Mutating a minibinder against a halobacterial CTP/GMP synthase operon protein

The starting design is a 90-residue minibinder that lays the first two of its three helices against the target, a CTP/GMP synthase operon protein from Halobacteria. All structures and binding outcomes here come from computation, not from experiment.

Starting design: SRRARNFMMLTYRLARRIIEKAHRDSIRLGKTKREIRESFSRVLGNIQQMFQIALNEYRNDPRARALIREKYARVIDLLNALRDDALRQA

Target, possibly one domain of the full protein: MQVIVAGADESEIADPIDAEGHDVTAIDVADGTSLADAGIENTDVYLLTEMAQATSIAVAKDHNPDVRVVVYAEGSLPEFATRQADLVIDPALLDPEAVAEELA

Predicted starting complex, target first:
């Protein structure tokens, strides 16, 4: 799969996703330009690691309506974004390795 | 559909792993009864959100919604069993 990991990635989930053999592109700040440059149009999974960047979900969906949206971040997903995410996991509840294994 | 079934199985597997981790951590770290109740309450909150998302995704598919509700019931049964077991050991 092609995966974009957006945000600071404090739990380092990009590493185990890469170890599973996926094509991982990591970006710090997700906006229209960075998502396009990272290849969002050809991406299978958009993985958000910061709730503060939740508006990027709509931007990702605008570029790629079929993209799967996974949120792996502490805090609450804003109400406007809850209908656009496909999966929300609290990093305190499950290790990044376990999430990467199940995404395969 | 196959895509719907695969996504539901992913949600189900993740929910089970979250519950099992909470149980292992409760035992390994010697959590108190209060800490165990708090941990499993947080787990329940995330699981409820996961299944709410799935129900909304398939809001127009009664068969998928029935399967989602069936899997949710199994997950809740597991959560209650493992929470109660951790409480007995605390």
């Amino acid at each position: 799969m092609q995966v974009i990991v957006a945000g600071a990635d404090e739990s380092e989930i990009a590493d185990p996703i890469d170890a599973e053999g996926h094509d991982v592109t990591a970006i710090d700040v997700a906006d229209g330009t960075s998502l396009a440059d990272a290849g969002i149009e050809n991406t299978d999974v958009y993985l958000l690691t910061e709730m503060a960047q939740a508006t990027s979900i709509a931007v990702a969906k605008d570029h790629n309506p079929d993209v799967r949206v996974v949120v792996y971040a502490e805090g609450s997903l804003p109400e406007f974004a809850t209908r656009q995410a496909d999966l929300v996991i609290d990093p305190a509840l499950l290790d990044p390795e376990a999430v990467a294994e199940e995404l395969a | 559909s196959r895509r719907a079934r695969n996504f539901m199985m992913l949600t189900y597997r993740l929910a089970r792993r979250i519950i099992e981790k909470a149980h292992r951590d409760s035992i390994r770290l010697g959590k108190t009864k209060r800490e165990i109740r708090e941990s499993f309450s947080r787990v329940l909150g995330n699981i409820q959100q996961m299944f709410q998302i799935a129900l909304n995704e398939y809001r127009n598919d009664p068969r998928a919604r029935a399967l989602i509700r069936e899997k949710y019931a199994r997950v809740i049964d597991l959560l209650n069993a493992l929470r109660d077991d951790a409480l007995r050991q605390a």

Binder helix 1 rests Leu14 and Ile18 on a hydrophobic patch formed by target Leu87, Ile89, Leu93 and Leu94, while its Arg13 and Arg17 pair with glutamates on a target helix. Helix 2 follows the target strand from Leu87 to Ile89 and the segments on either side. Each candidate carries mutations in the binder and is made from, and compared with, the template, meaning the best design so far.

Q: Arg42 in helix 2 forms a salt bridge with target Asp90 and leans on target Leu93. What does Arg42→Tyr do?

A: Predicted binding is about the same, so the template stays. Tyr42 hydrogen-bonds to target Asp90 and still meets Leu93, which may make it a fair substitute, although binder Asn46 loses its hydrogen bonds to the target backbone.

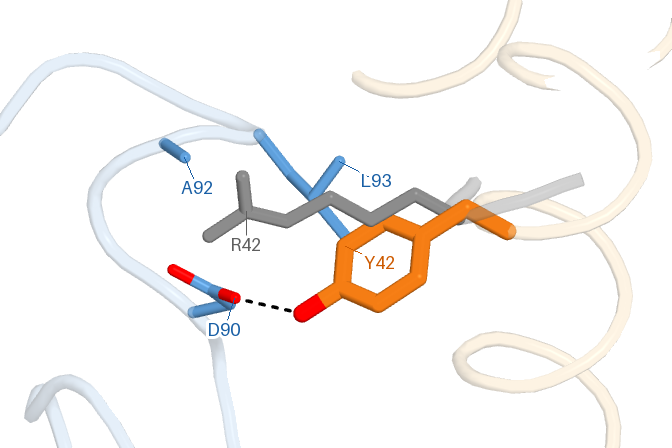
Arg42→Tyr, with the old side chain gray, the new one orange, and target Asp90, Ala92 and Leu93 blue. The close-ups each come from a single predicted structure, whose polar contacts are dashed; the discussion ignores those that don't recur across predictions.

Q: Ile18 in helix 1 contacts target Leu93 and Leu94, and Ile53 in helix 2 contacts target Asp86 and Val88. How do Ile18→Pro and Ile53→Val fare together?

A: The pair is predicted to impair binding severely and is dropped. No reliable bound arrangement emerges. Proline may distort helix 1 and valine has less reach, but their effects cannot be separated.

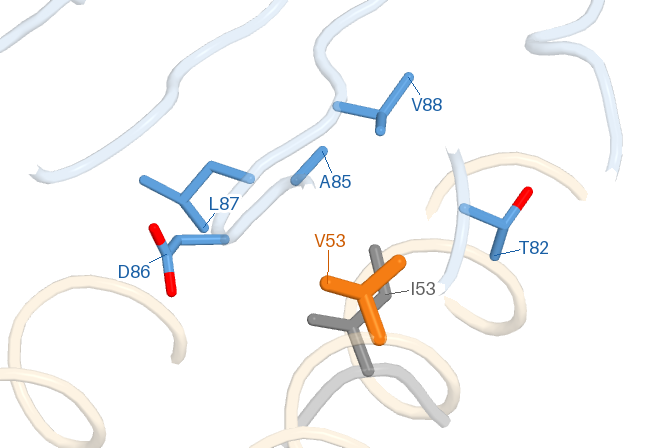
Ile53→Val beside target Thr82 and Ala85 through Val88.

Q: Leu10 in helix 1 lies against target Glu102, while Asn46 in helix 2 hydrogen-bonds to the backbone of target Val88 and Asp90. What follows from Leu10→Arg with Asn46→Tyr?

A: This candidate is computed to be strongly unfavorable and is set aside. Its placement is too uncertain to assign contacts. One plausible cause is a bulky ring replacing a small amide close to the target strand.

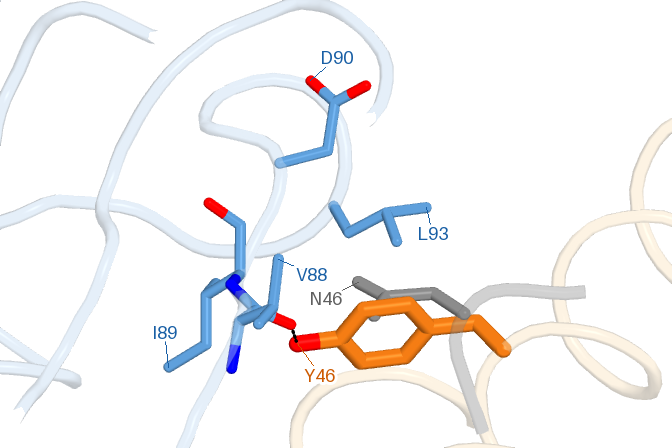
Asn46→Tyr with target Val88, Ile89, Asp90 and Leu93.

Q: Binder Ile53 sits over target Asp86 and Val88. Does Ile53→Leu matter?

A: Yes, it is predicted to improve binding, and it enters the template. Leu53 keeps those partners and adds target Leu77, Thr82, Ala85 and Leu87, while binder Met50 reaches target Val88. Leucine branches farther from the backbone than isoleucine, which probably lets it fill this site more fully.

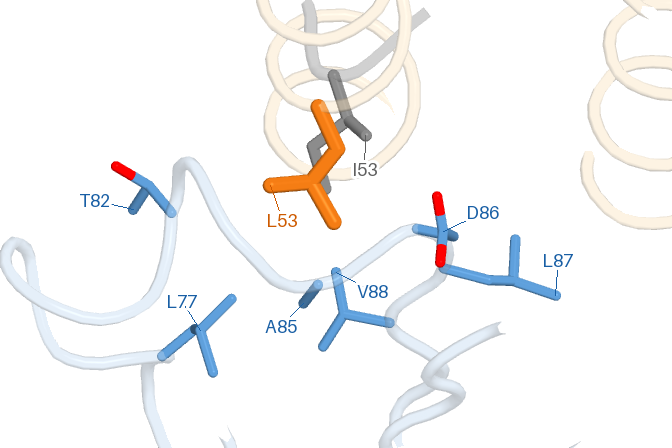
Ile53→Leu among target Leu77, Thr82 and Ala85 through Val88.

Q: Leu14 in helix 1 touches target Leu87, Ile89 and Glu102, and Arg59, in a binder loop, lies near the like-charged target Arg83. What comes of Leu14→Tyr plus Arg59→Glu?

A: They are predicted to impair binding greatly, and neither is kept. The binder shifts, with Tyr14 hydrogen-bonding to the backbone of target Asp90 and binder Arg17 losing its salt bridge to target Glu101. Glu59 finds no lasting partner. The larger, polar-tipped ring may push helix 1 out of register.

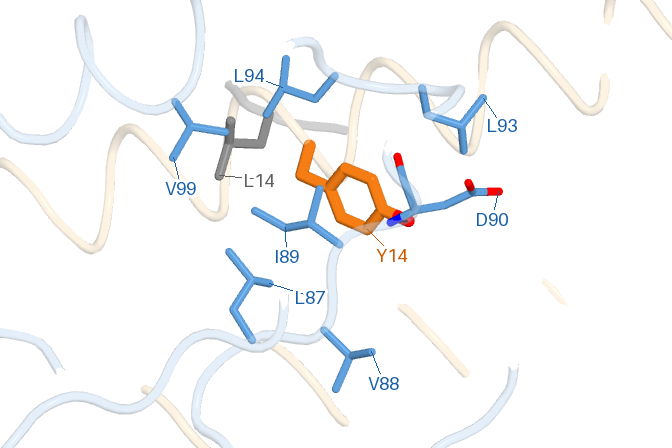
Leu14→Tyr with target Leu87 through Asp90, Leu93, Leu94 and Val99.

Q: What if that same leucine, lying against target Leu87 and Ile89, undergoes Leu14→Asp alone?

A: The mutation is computed to be highly unfavorable, so leucine stays. The model cannot place the binder with confidence. Aspartate would presumably bury a charge among hydrophobic side chains, close to the negative target Glu102.

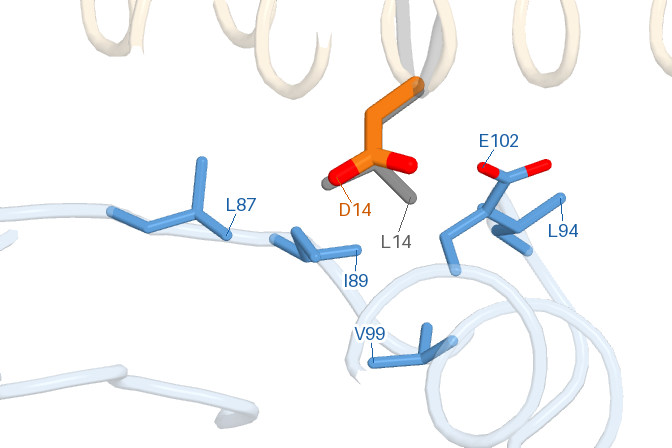
Leu14→Asp laid onto the template's pose, with target Leu87, Ile89, Leu94, Val99 and Glu102.

Q: Thr11 in helix 1 grazes target Leu87, and Ser39 in helix 2 has no regular partner. What is the effect of Thr11→Val and Ser39→Leu?

A: Together they are computed to be favorable, and both join the template. Val11 still only grazes target Leu87, Leu39 brushes target Leu93, and binder Met50 gains contact with target Leu87. Extra nonpolar surface or a steadier helix may help, but neither mutation can be credited alone.

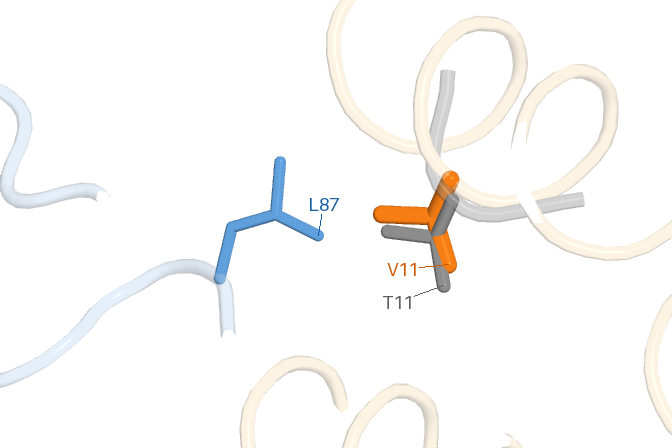
Thr11→Val next to target Leu87.

Q: Binder Ile18 covers target Leu93 and Leu94, and binder Leu39 skims the same Leu93. How does a candidate with Ile18→Arg and Leu39→Pro compare?

A: It is computed to be very unfavorable and is discarded. No dependable complex is modelled. A charge on the hydrophobic patch, a proline within helix 2, or both could be responsible.

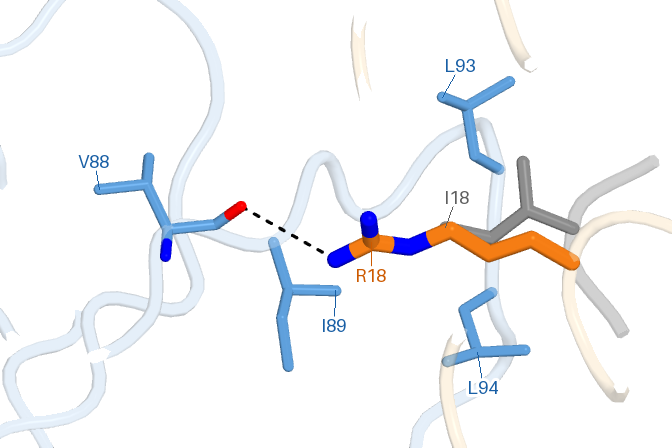
Ile18→Arg with target Val88, Ile89, Leu93 and Leu94.

Q: Phe7 in helix 1 rests against target Arg68 and Asp86. What happens with Phe7→Met?

A: Computed binding hardly moves, and the template keeps phenylalanine. Met7 retains the contact with target Asp86, suggesting that this position does not need an aromatic ring.

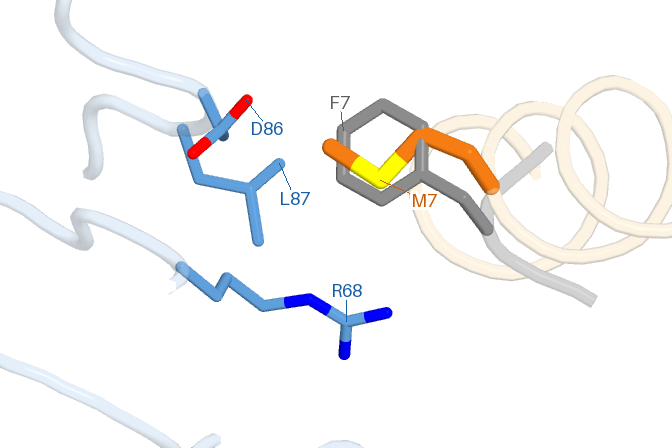
Phe7→Met near target Arg68, Asp86 and Leu87.

Q: Binder Ile18 and Arg42 both touch target Leu93, and the arginine also pairs with target Asp90. What do Ile18→Leu and Arg42→Asp do?

A: The predicted effect is roughly neutral, and neither is adopted. Leu18 holds target Leu93 and Leu94, while Asp42 stays against that Leu93 without the salt bridge. Either the bridge contributes little, or new contacts, such as binder Lys21 with target Leu93, offset its loss.

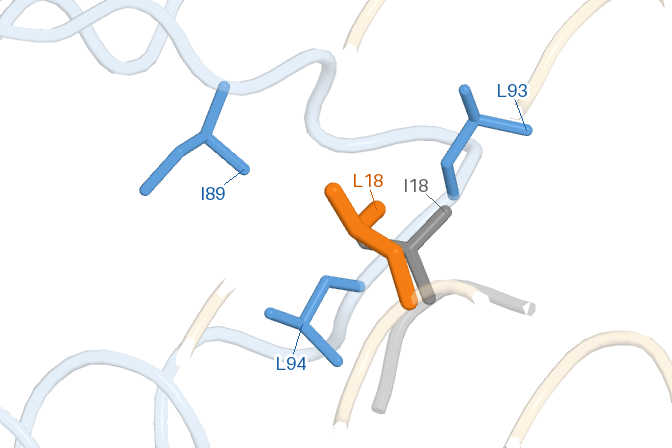
Ile18→Leu beside target Ile89, Leu93 and Leu94.

Q: Met8 in helix 1 makes no sustained target contact, and Glu57 in helix 2 sits near target Asp86, another negative charge. How do Met8→Ile and Glu57→Leu fare?

A: The pair is predicted to improve binding, and the template takes both. Leu57 lightly meets target Arg68 and Asp86, binder Tyr58 gains a hydrogen bond to that arginine, and Ile8 stays off the interface. Relief of charge repulsion is a likely reason, though this candidate does not isolate it.

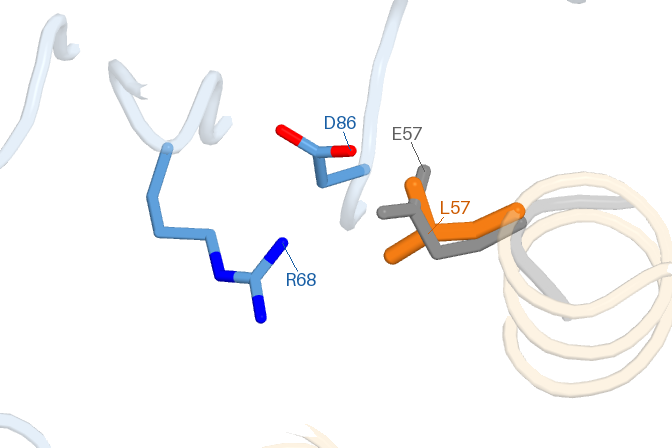
Glu57→Leu with target Arg68 and Asp86.

Q: Binder Ile68 and Val75 lie in helix 3, and neither engages the target. What results from Ile68→Val with Val75→Ala?

A: Modelled binding is essentially unchanged, as is the template. Both smaller residues remain clear of the target, which probably explains the tolerance, although binder Tyr58 loses its hydrogen bond to target Arg68.

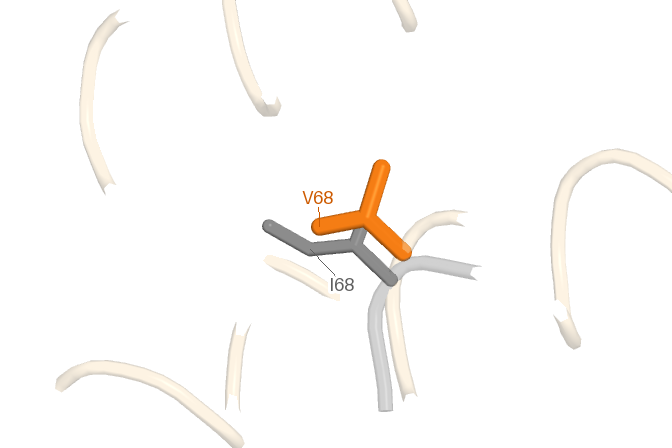
Ile68→Val, with no target residue near enough to draw.

Q: Binder Asn46 bonds to the backbone of target Val88 and Asp90 and touches target Ile89 and Leu93. What does Asn46→Tyr do by itself?

A: It is predicted to impair binding sharply and is rejected. Tyr46 hydrogen-bonds to the backbone of target Val88 and Ile89, but binder Arg42 loses its salt bridge, and binder Arg42 and Val43 both leave target Leu93. The ring seems to wedge this part of helix 2 away, which could also explain the earlier result with Leu10→Arg.

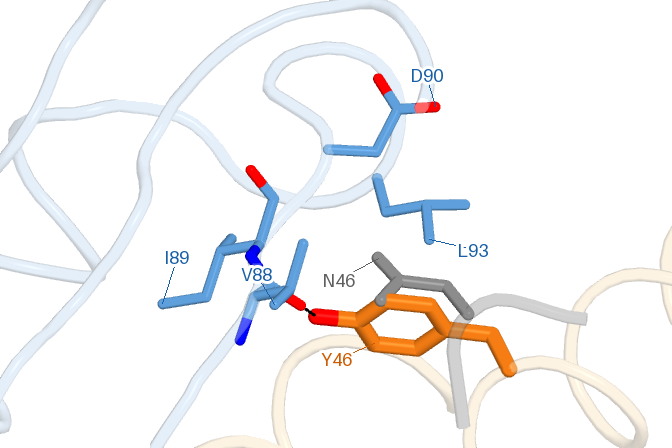
Asn46→Tyr alongside target Val88, Ile89, Asp90 and Leu93.

Q: In helix 2, Ser41 has no stable target contact and Asn56 just reaches target Thr82 and Arg83. Do Ser41→Glu and Asn56→Gln make a difference?

A: Little change in binding is predicted, and the template stands. Gln56 lies against target Arg83 while Glu41 has no partner, so both positions appear peripheral.

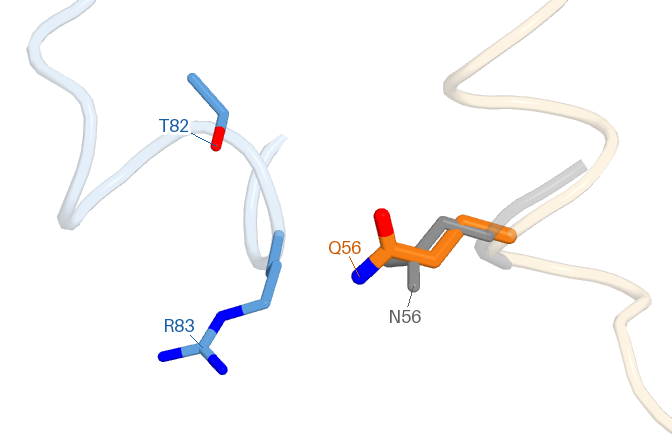
Asn56→Gln near target Thr82 and Arg83.

Q: Arg13 in helix 1 forms a salt bridge with target Glu102, and Met50 in helix 2 contacts target Leu87. What about Arg13→Asn with Met50→Tyr?

A: The combination is computed to be strongly unfavorable and is not kept. Asn13 touches target Glu102 without pairing charges. Tyr50 spreads along the strand and bonds to the backbone of target Val88, while binder Asn46 loses its own bond there. The missing charge, crowding by the ring, or both may be to blame.

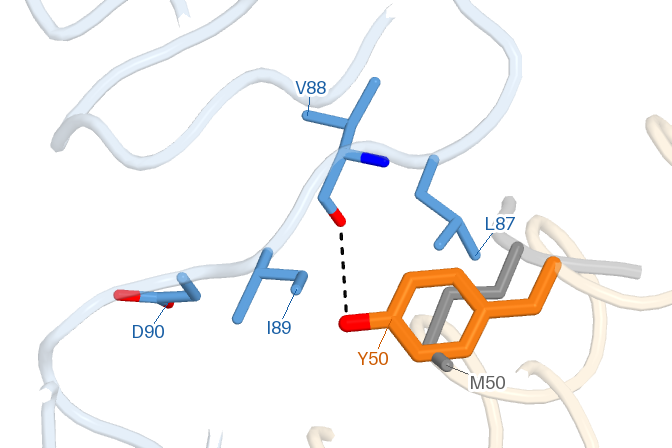
Met50→Tyr with target Leu87 through Asp90.

Q: Binder Leu14 contacts target Leu87, Ile89 and Glu102, while binder Leu53 nestles against target Thr82 and Ala85 through Val88. How do Leu14→Phe and Leu53→Glu perform?

A: They are predicted to impair binding by a wide margin, so both leucines stay. Phe14 adds target Leu94, Val99 and Leu103 to its neighbors, but Glu53 only skirts target Thr82 and Arg83. Losing the leucine's fit and adding an acid near target Asp86 is a plausible cause, though the ring may also crowd its site.

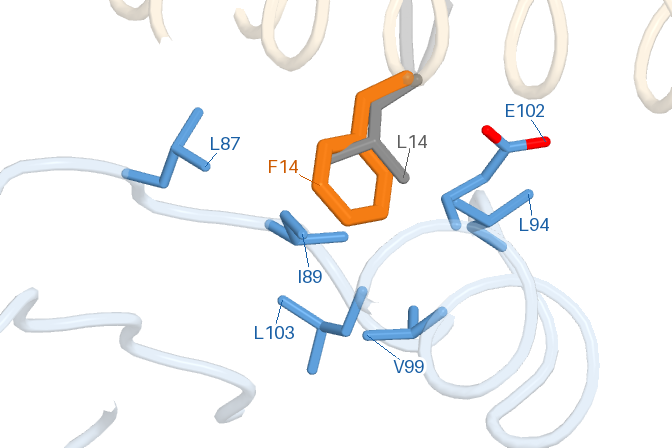
Leu14→Phe among target Leu87, Ile89, Leu94, Val99, Glu102 and Leu103.

Q: Binder Asn56 has marginal contact with target Thr82 and Arg83, and Arg74 in helix 3 has no regular target partner. What do Asn56→Arg and Arg74→Glu bring?

A: Predicted binding stays level, and neither is carried forward. Arg56 bonds to the backbone of target Thr82 and lies along Arg83, while Glu74 stays unengaged. Binder Leu53 loses contact with target Thr82, perhaps cancelling any gain.

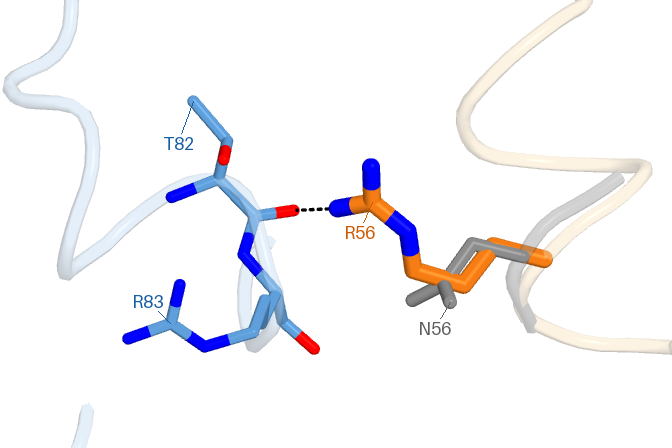
Asn56→Arg beside target Thr82 and Arg83.

Q: With binder Asn56 still at the fringe of target Thr82 and Arg83, what does Asn56→Gln do alone?

A: It is computed to be about neutral, so asparagine remains. This time Gln56 makes no persistent contact, suggesting that its earlier contact with target Arg83 counts for little.

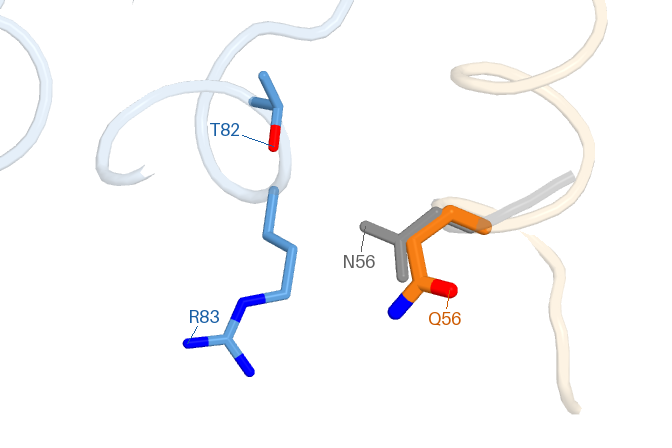
Asn56→Gln with target Thr82 and Arg83.

Q: Binder Leu57 brushes target Arg68 and Asp86, while Tyr72 in helix 3 is off the interface. What is the result of Leu57→Ala and Tyr72→Phe?

A: Expected binding is much the same, and the template is retained. Ala57 grazes target Asp86, and Phe72 has no target partner. This fits the idea that removing the negative charge at binder position 57 matters more than supplying leucine's bulk.

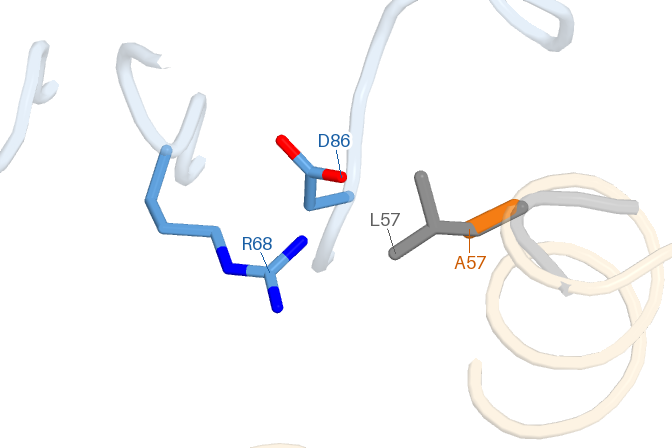
Leu57→Ala near target Arg68 and Asp86.

The best design overall carries Met8→Ile, Thr11→Val, Ser39→Leu, Ile53→Leu and Glu57→Leu. Together these are predicted to improve binding greatly over the start, and the interface is modelled with confidence.

Final design: SRRARNFIMLVYRLARRIIEKAHRDSIRLGKTKREIRELFSRVLGNIQQMFQLALNLYRNDPRARALIREKYARVIDLLNALRDDALRQA

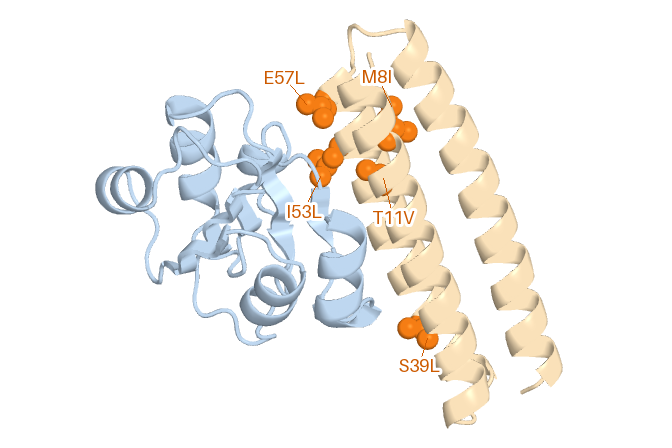
The final complex, with the target pale blue, the binder pale orange, and side chains that differ from the start as orange spheres.

The predictions favor a binder that covers the target's hydrophobic strand and nearby leucines with well-fitted aliphatic side chains. That means leucine at binder position 14, isoleucine or leucine at 18, and leucine rather than isoleucine at 53, the only gain traced to a single mutation. Between them, binder Asn46 supplies a compact amide that bonds to the target backbone, and binder Met50 lies against the strand.

Around this core, the favored design keeps binder Arg13 and Arg17 opposite target Glu101 and Glu102, has an uncharged residue at 57 beside target Asp86, and carries nonpolar residues at 11 and 39. Binder positions 7, 42 and 56 and the helix 3 sites tolerate the mutations tried.

The clearest things to avoid are aspartate at binder position 14 and tyrosine at 46. Paired mutations also argue, less directly, against prolines in the contacting helices, charges at 18 or 53, and aromatic rings at 14 or 50. A larger side chain can add contacts of its own while its neighbors lose theirs, so predicted binding is best judged across the whole interface.